User: What is the target, and where does the binder sit on it?

Target sequence: MQFSRYLTLLWLTVFCFSLHAADRPETSPAIATDSLNYLAKIELHTPEEIAELFERASKLLEGENGYSLGSPIAFVLHGPEVEYFAKMNYPEFKSIVDKAAQLDAFRVIDVRVCNTYLRIHNIDRSALPPFVEIVPYGPAEEKKLKEKGYVDF

Starting minibinder: KLSRRERRLMELYVALFRAAWADDDDEDDAEIREILKQFERLIETAEEDTEERRRARRELRRRVRRFLKRHGDDSNRPLRSALKQLVEELK

Folding the sequences together gives this model.
């Protein structure tokens, strides 16, 4: 990988012509899984599912060699799970929210919250932890990430 | 792997968040939210050595010191302890 990038640069400086004919337009083959981008697959939206996803993510924090992250694991919240992060509900969901704060601070996860959900359910943005990001529409954010090559976690 | 200093800063962020989020009194929520946001941004840009980052560090330190000065020693002791540590880390 490093060698092929430098070799391309050396060729360009010598010949001023790209050797890449049209017969290679299908792009480079997929790199082995050393640097994948992940999107959490949230199906049930229950506290138990969120806690299980965070537990799997925290294995990466503890130095296990299961995955190589290209970026933090994206969590796009756009269902009832948004409410587990509201400050008024913190006593009930303290273990989930504290784990998210830890994983976010260590750059393991990235939590994004659907503004449409907040608006429909009359939840003030200030009720959410300061580390979450607000996106306009959760389903659209997920689609964009999948189009960028994010795979299910 | 995180450096010892990076891990210490991230653990301090978590402690600060927990102390702030456990507090039922919302009187200072806006200022604490801003402190947490600015602190996280400094953690995220720890590798940068820019004038913008140095200015942001000084601003955060000043904001935390102002907060500590306005509030008495007996209010939310875990929060105050974490904020005092943050002032030292931002020197």
């Amino acid at each position: 990988m490093q060698f092929s990038r430098y070799l391309t640069l050396l060729w360009l400086t010598v010949f001023c012509f790209s050797l890449h004919a049209a017969d290679r337009p299908e792009t480079s083959p997929a790199i082995a899984t050393d640097s994948l981008n992940y999107l959490a697959k949230i199906e049930l939206h229950t506290p138990e599912e969120i806690a299980e996803l965070f537990e799997r993510a925290s294995k990466l924090l503890e130095g296990e060699n299961g995955y190589s992250l290209g970026s933090p694991i994206a969590f796009v919240l756009h269902g009832p799970e948004v409410e587990y992060f509201a400050k008024m509900n913190y006593p009930e969901f303290k273990s989930i929210v504290d784990k998210a704060a830890q994983l976010d601070a260590f750059r393991v996860i990235d939590v994004r919250v659907c503004n449409t959900y907040l608006r429909i359910h009359n939840i003030d943005r200030s009720a959410l932890p300061p580390f979450v990001e607000i996106v306009p529409y959760g389903p659209a954010e997920e689609k964009k990430l999948k189009e960028k090559g994010y795979v299910d976690f | 792997k995180l450096s010892r200093r990076e891990r210490r800063l991230m653990e301090l962020y978590v402690a600060l968040f927990r102390a702030a989020w456990a507090d039922d009194d919302d009187e200072d929520d806006a200022e604490i939210r801003e402190i947490l946001k600015q602190f996280e941004r400094l953690i995220e840009t720890a590798e940068e050595d820019t004038e913008e980052r140095r200015r942001a560090r000084r601003e955060l330190r000043r904001r935390v010191r102002r907060f500590l000065k306005r509030h008495g020693d007996d209010s939310n002791r875990p929060l105050r302890s974490a904020l005092k540590q943050l002032v030292e880390e931002l020197k």

Model: The target is an acyl-CoA transferase from Hahella, possibly just one domain. The site includes its helical residues Lys87, Tyr90, Lys94, Val97, Asp98, Ala101, Ala105 and Phe106, and a loop carrying Pro129, Pro130 and Phe131. The 91-residue binder meets it mainly through two helices. All structures and binding outcomes here come from computation, not measurement. Each variant modifies the best binder so far, the incumbent, and is compared with it.

User: Binder Tyr13, in the first helix, rests on target Ala105. What does tyrosine 13 to phenylalanine do?

Model: It is predicted to be neutral, so the starting design stays. The ring keeps that contact and adds target Phe131, suggesting the hydroxyl contributes little in this setting.

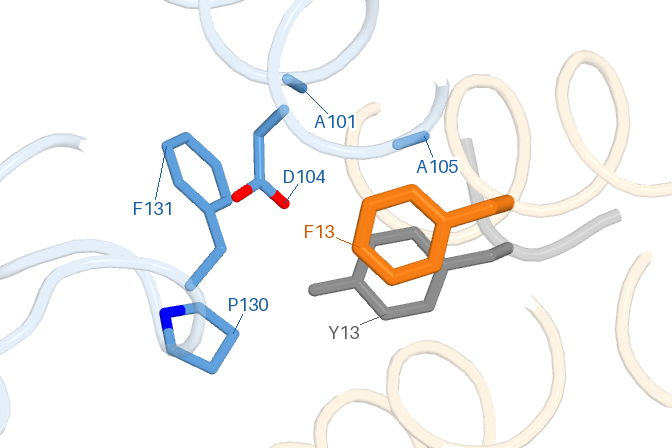
Tyrosine 13 to phenylalanine near target Ala105 and Phe131, with the old side chain gray, the new one orange and target residues blue. The close-ups each come from a single predicted structure, whose polar contacts are dashed; the text counts only contacts that most of the models share.

User: What about arginine 18 to tryptophan with arginine 33 to phenylalanine? The first forms a salt bridge with target Asp98, near the like-charged Lys94. The second, in the second helix, touches target Ser126 and Pro130 and hydrogen-bonds to the Ser126 and Leu128 backbone.

Model: The calculation strongly disfavors the pair and finds no reliable placement for the binder. A bulky ring may be hard to accommodate, but this variant cannot show which replacement is responsible.

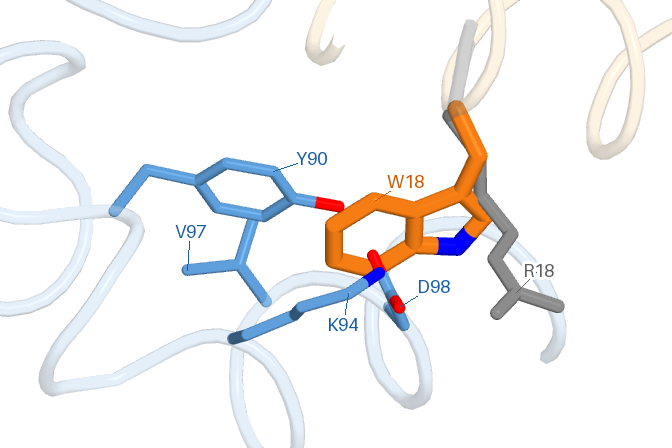
Arginine 18 to tryptophan, laid onto the earlier pose, near target Tyr90, Lys94, Val97 and Asp98.

User: And arginine 18 to alanine alone, removing that salt bridge?

Model: It ranks about level and is not kept. Alanine only grazes target Tyr90, Lys94 and Asp98, while binder Ala22 settles against Tyr90. The bridge seems dispensable, perhaps because repulsion from Lys94 offsets it.

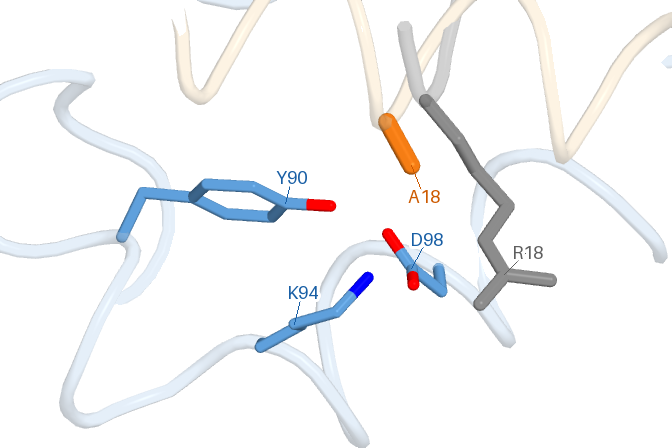
Arginine 18 to alanine beside target Tyr90, Lys94 and Asp98.

User: Binder Phe17 lies against target Val97, Ala101, Pro129, Pro130 and Phe131, while Asp26, in a loop, brushes target Lys87. How does phenylalanine 17 to tyrosine fare with aspartate 26 to methionine?

Model: Much worse in silico. Tyrosine hydrogen-bonds to target Asp98 but leaves Pro129, methionine finds no stable partner, and binder Asp29 loses its salt bridge to Lys87. A hydroxyl may suit this nonpolar patch poorly, though either replacement could be the cause.

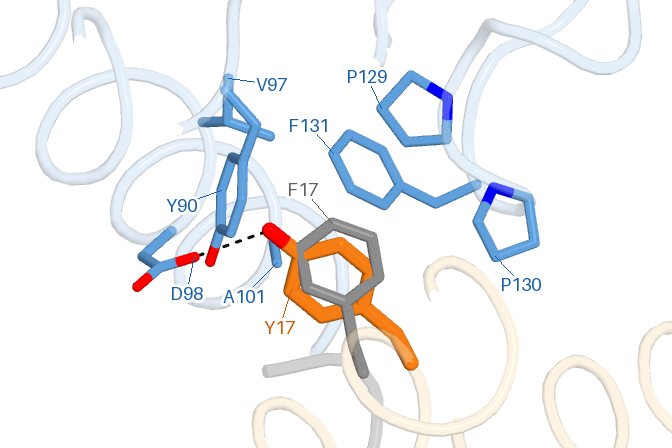
Phenylalanine 17 to tyrosine among target Val97, Asp98, Ala101, Pro129, Pro130 and Phe131.

User: What about arginine 33 to histidine, where the arginine bonds to the target's backbone?

Model: The ranking hardly moves, and arginine stays. Histidine still touches target Ser126 and Pro130 without those hydrogen bonds, so packing may be enough here.

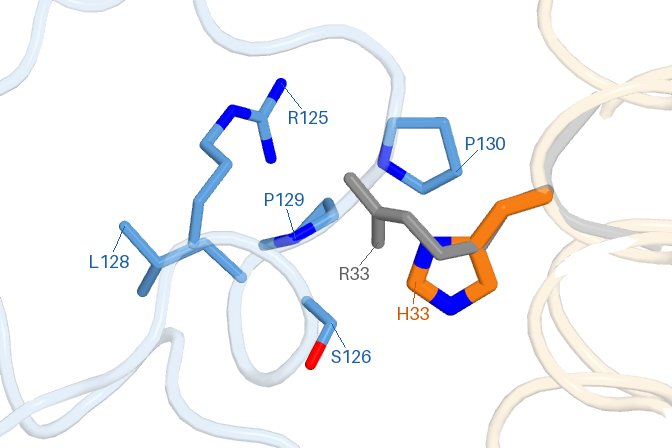
Arginine 33 to histidine beside target Ser126, Leu128 and Pro130.

User: Binder Met10, in the first helix, sits against target Ala105 and Phe106. What comes of methionine 10 to arginine?

Model: This variant outperforms the start in silico and becomes the incumbent. Arginine keeps both contacts and adds a hydrogen bond to the backbone of target Ala105. Its long stem probably packs as methionine does, while its tip supplies a donor that methionine lacks.

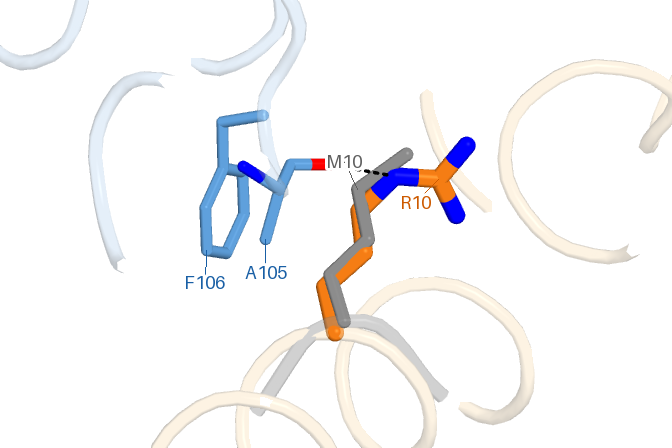
Methionine 10 to arginine against target Ala105 and Phe106.

User: Suppose that new residue changes, arginine 10 to leucine, along with tryptophan 21 to isoleucine? The tryptophan spans target Lys87, Tyr90 and Ala127 through Pro130.

Model: The combination is predicted to be severely deleterious, with no trustworthy pose. Leucine cannot make the side-chain hydrogen bond, and isoleucine is probably too small to cover the same surface as tryptophan. Their effects cannot be separated.

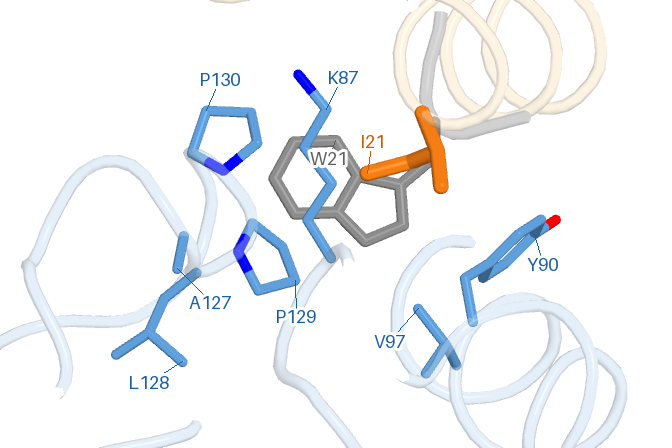
Tryptophan 21 to isoleucine near target Lys87, Tyr90, Ala127, Leu128, Pro129 and Pro130.

User: In the incumbent, binder Arg33 bonds to the backbone of target Arg125, Ser126 and Leu128. What about arginine 33 to phenylalanine by itself?

Model: The calculation is indifferent, and it is not adopted. The ring lies on target Arg125, Ser126 and Pro130, again suggesting that packing suffices. This points to tryptophan 18 as the likelier problem in the earlier pair, although the background differs.

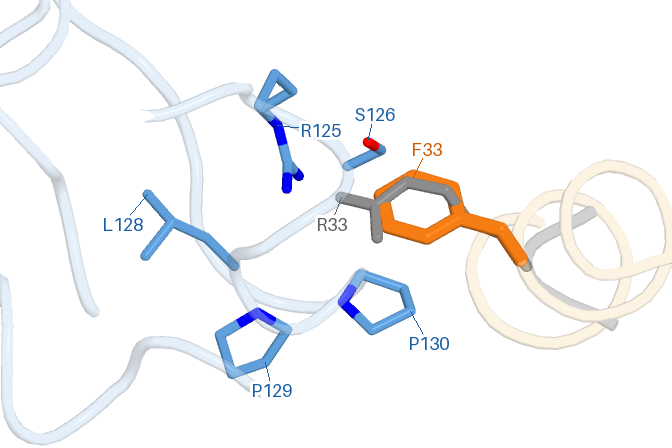
Arginine 33 to phenylalanine beside target Arg125, Ser126 and Pro130.

User: Binder Ala22, late in the first helix, only skims target Tyr90. What does alanine 22 to glutamate do?

Model: It ranks no better or worse, so alanine remains. Glutamate packs against target Tyr90 and pairs with Lys94. The cost of taking water away from both charges may cancel their attraction.

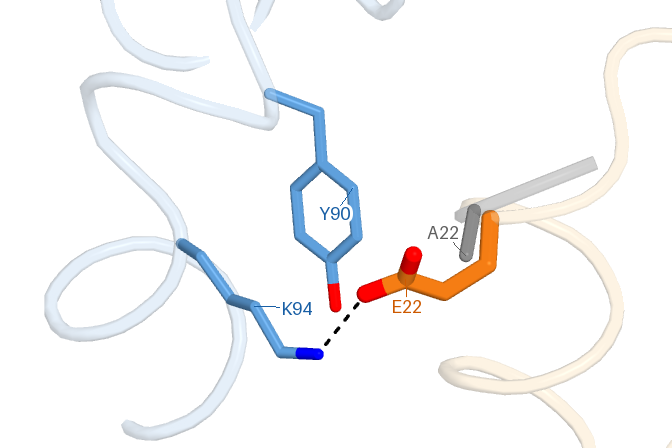
Alanine 22 to glutamate near target Tyr90 and Lys94.

User: And arginine 7 to lysine, where the first helix leans on target Phe106?

Model: That is predicted to be neutral and is set aside. Lysine scarcely reaches target Phe106, so this contact seems to contribute little.

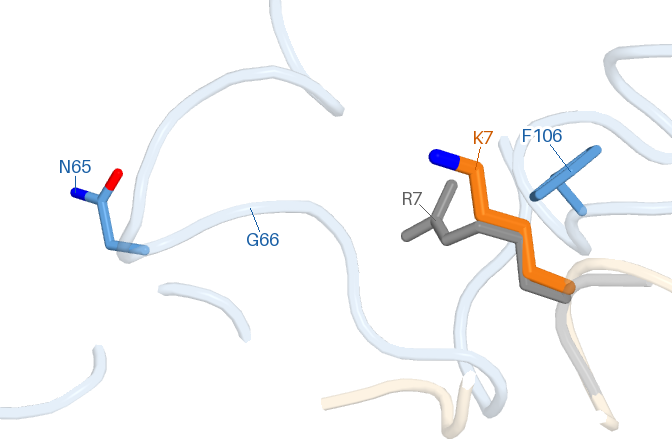
Arginine 7 to lysine near target Asn65, Gly66 and Phe106.

User: Binder Arg18 still pairs with target Asp98. How about arginine 18 to methionine?

Model: It underperforms badly in silico. Methionine packs against target Tyr90 and Ala101, and the binder shifts: its Phe17 leaves target Val97 and Ala101, and its Arg10 stops packing on Ala105. Since alanine is tolerated, the lost bridge is an unlikely explanation. The long, nonpolar chain may instead pull the helix out of position.

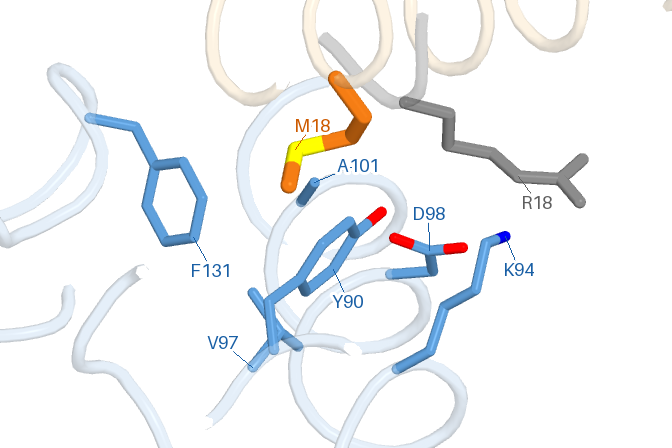
Arginine 18 to methionine among target Tyr90, Lys94, Asp98 and Ala101.

User: What of alanine 22 to aspartate, at that light contact with target Tyr90?

Model: The calculation shows no preference, and the incumbent stands. Like glutamate, aspartate touches target Tyr90 and forms a salt bridge with Lys94. Charge pairing here apparently earns little at either length.

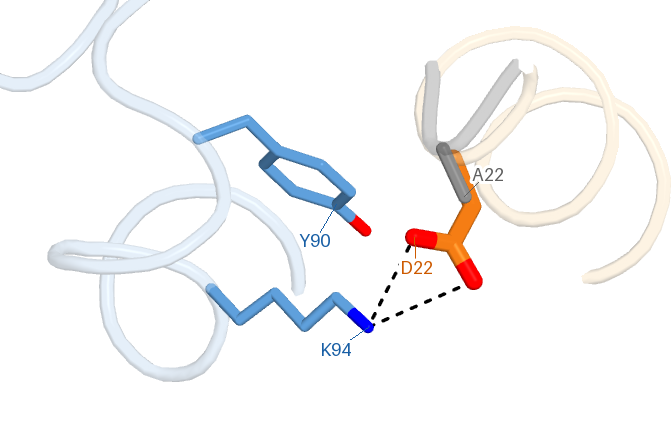
Alanine 22 to aspartate near target Tyr90 and Lys94.

User: Binder Ala20, in the first helix, grazes target Lys87, and Asp29, in the second, forms a salt bridge with it. What about alanine 20 to arginine with aspartate 29 to serine?

Model: Together they rank much like the incumbent and are not kept. Neither holds a lasting target contact, while binder Trp21 trades target Ala127 for Val97. The bridge appears expendable, unless the other changes compensate.

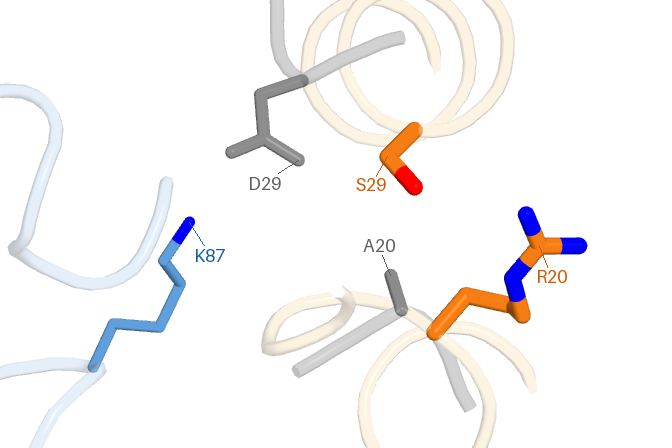
Aspartate 29 to serine and alanine 20 to arginine near target Lys87.

User: Binder Arg10 and Tyr13 both touch target Ala105. What follows from arginine 10 to tryptophan plus tyrosine 13 to arginine?

Model: The pair is heavily disfavored by the calculation. Tryptophan keeps target Ala105 but loses the hydrogen bond and Phe106. The new arginine leaves Ala105 for a salt bridge with target Asp104, and binder Val14 comes off target Gln102. The bridge probably cannot repay those losses, though neither replacement is isolated.

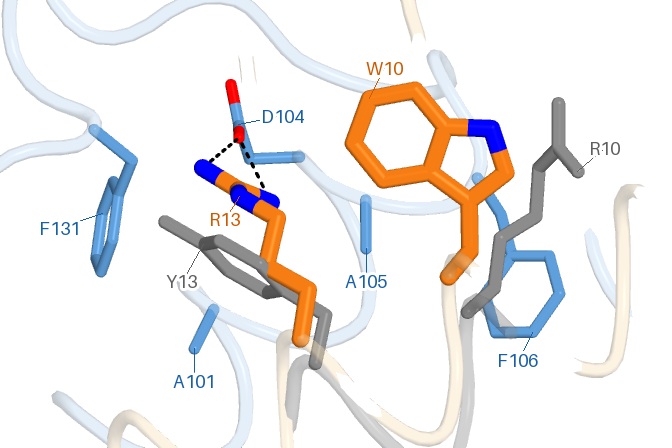
Tyrosine 13 to arginine and arginine 10 to tryptophan near target Asp104, Ala105 and Phe106.

User: And arginine 7 to glutamine, at the contact with target Phe106?

Model: No real change is predicted, so arginine stays. Glutamine, like lysine, makes only glancing contact, suggesting that neither close packing nor positive charge is needed here.

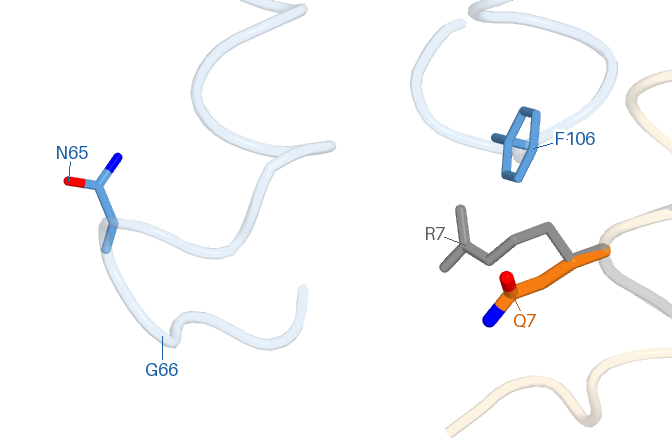
Arginine 7 to glutamine near target Asn65, Gly66 and Phe106.

User: Binder Glu40, in the second helix, touches target Phe131 and lies near the like-charged Asp104. What does glutamate 40 to aspartate do?

Model: It ties in silico and is not carried forward. Aspartate gives up target Phe131 for a salt bridge with Arg107 while remaining near Asp104. The gain and loss plausibly balance.

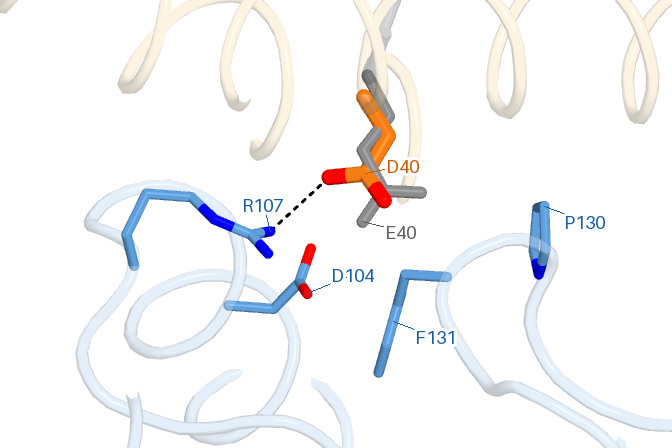
Glutamate 40 to aspartate near target Asp104, Arg107 and Phe131.

User: What about arginine 18 to isoleucine with alanine 20 to tyrosine? The arginine sits by target Asp98 and Lys94, and the alanine just reaches Lys87.

Model: The pair is predicted to be beneficial and becomes the incumbent. Isoleucine packs against target Asp98 with no charge to repel Lys94. Tyrosine covers target Pro130, which binder Trp21 releases, and binder Asp29 loses its bridge to Lys87. Aromatic rings pack well on proline, and compact isoleucine may avoid the shift seen with methionine, but neither can be credited alone.

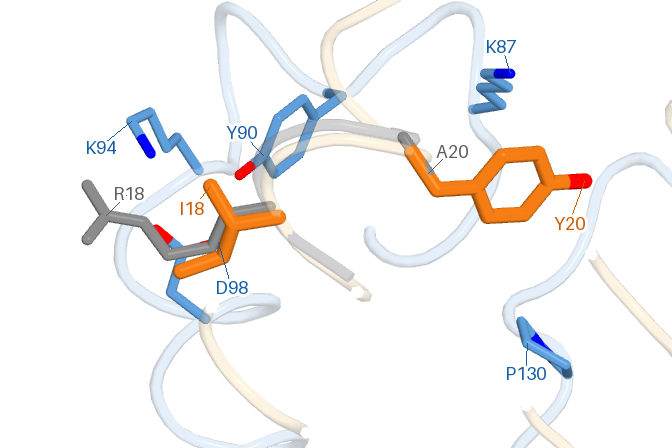
Arginine 18 to isoleucine and alanine 20 to tyrosine near target Lys87, Lys94, Asp98 and Pro130.

User: Binder Tyr13 still rests on target Ala105. How does tyrosine 13 to phenylalanine fare in this incumbent?

Model: It ranks far worse and is dropped. The binder takes a different pose, with phenylalanine only brushing target Leu7. The contacts do not explain why removing a hydroxyl matters now, but a replacement that is neutral in one background need not be in another.

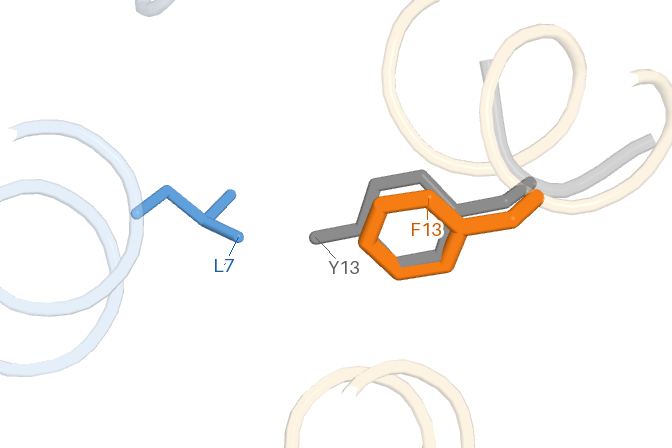
Tyrosine 13 to phenylalanine near target Leu7, with the old binder laid onto the new pose.

User: Which design is best overall?

Model: The one carrying methionine 10 to arginine, arginine 18 to isoleucine and alanine 20 to tyrosine. It ranks far better than the start, and its interface is predicted with confidence.

Final sequence: KLSRRERRLRELYVALFIAYWADDDDEDDAEIREILKQFERLIETAEEDTEERRRARRELRRRVRRFLKRHGDDSNRPLRSALKQLVEELK

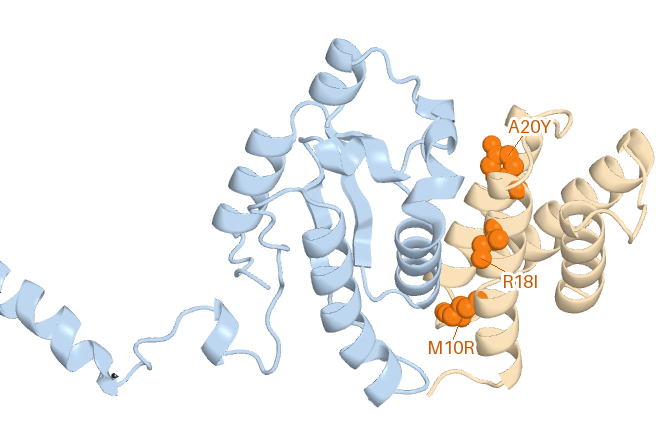
The whole final complex, with the target pale blue, the binder pale orange and side chains that differ from the start as orange spheres.

User: What does this target want from a binder?

Model: The predictions favor a first helix that lays aromatic side chains across the site: Phe17 on the target's nonpolar patch from Val97 and Ala101 to Phe131, and Trp21 between target Tyr90 and the loop. Both change only in paired variants, so their importance is inferred. The clearest single gain is binder Arg10, which packs on target Ala105 and Phe106 and bonds to the backbone. A compact isoleucine at binder position 18 is favored together with a tyrosine at 20 that covers target Pro130.

Binder positions 7, 22, 33 and 40 tolerate the replacements tried, and added salt bridges bring no predicted gain. The calculations argue against methionine and probably tryptophan at 18, and against removing the Tyr13 hydroxyl from the final design. Less certainly, they also discourage adding a hydroxyl at 17, shrinking Trp21 or giving up the hydrogen bond at 10.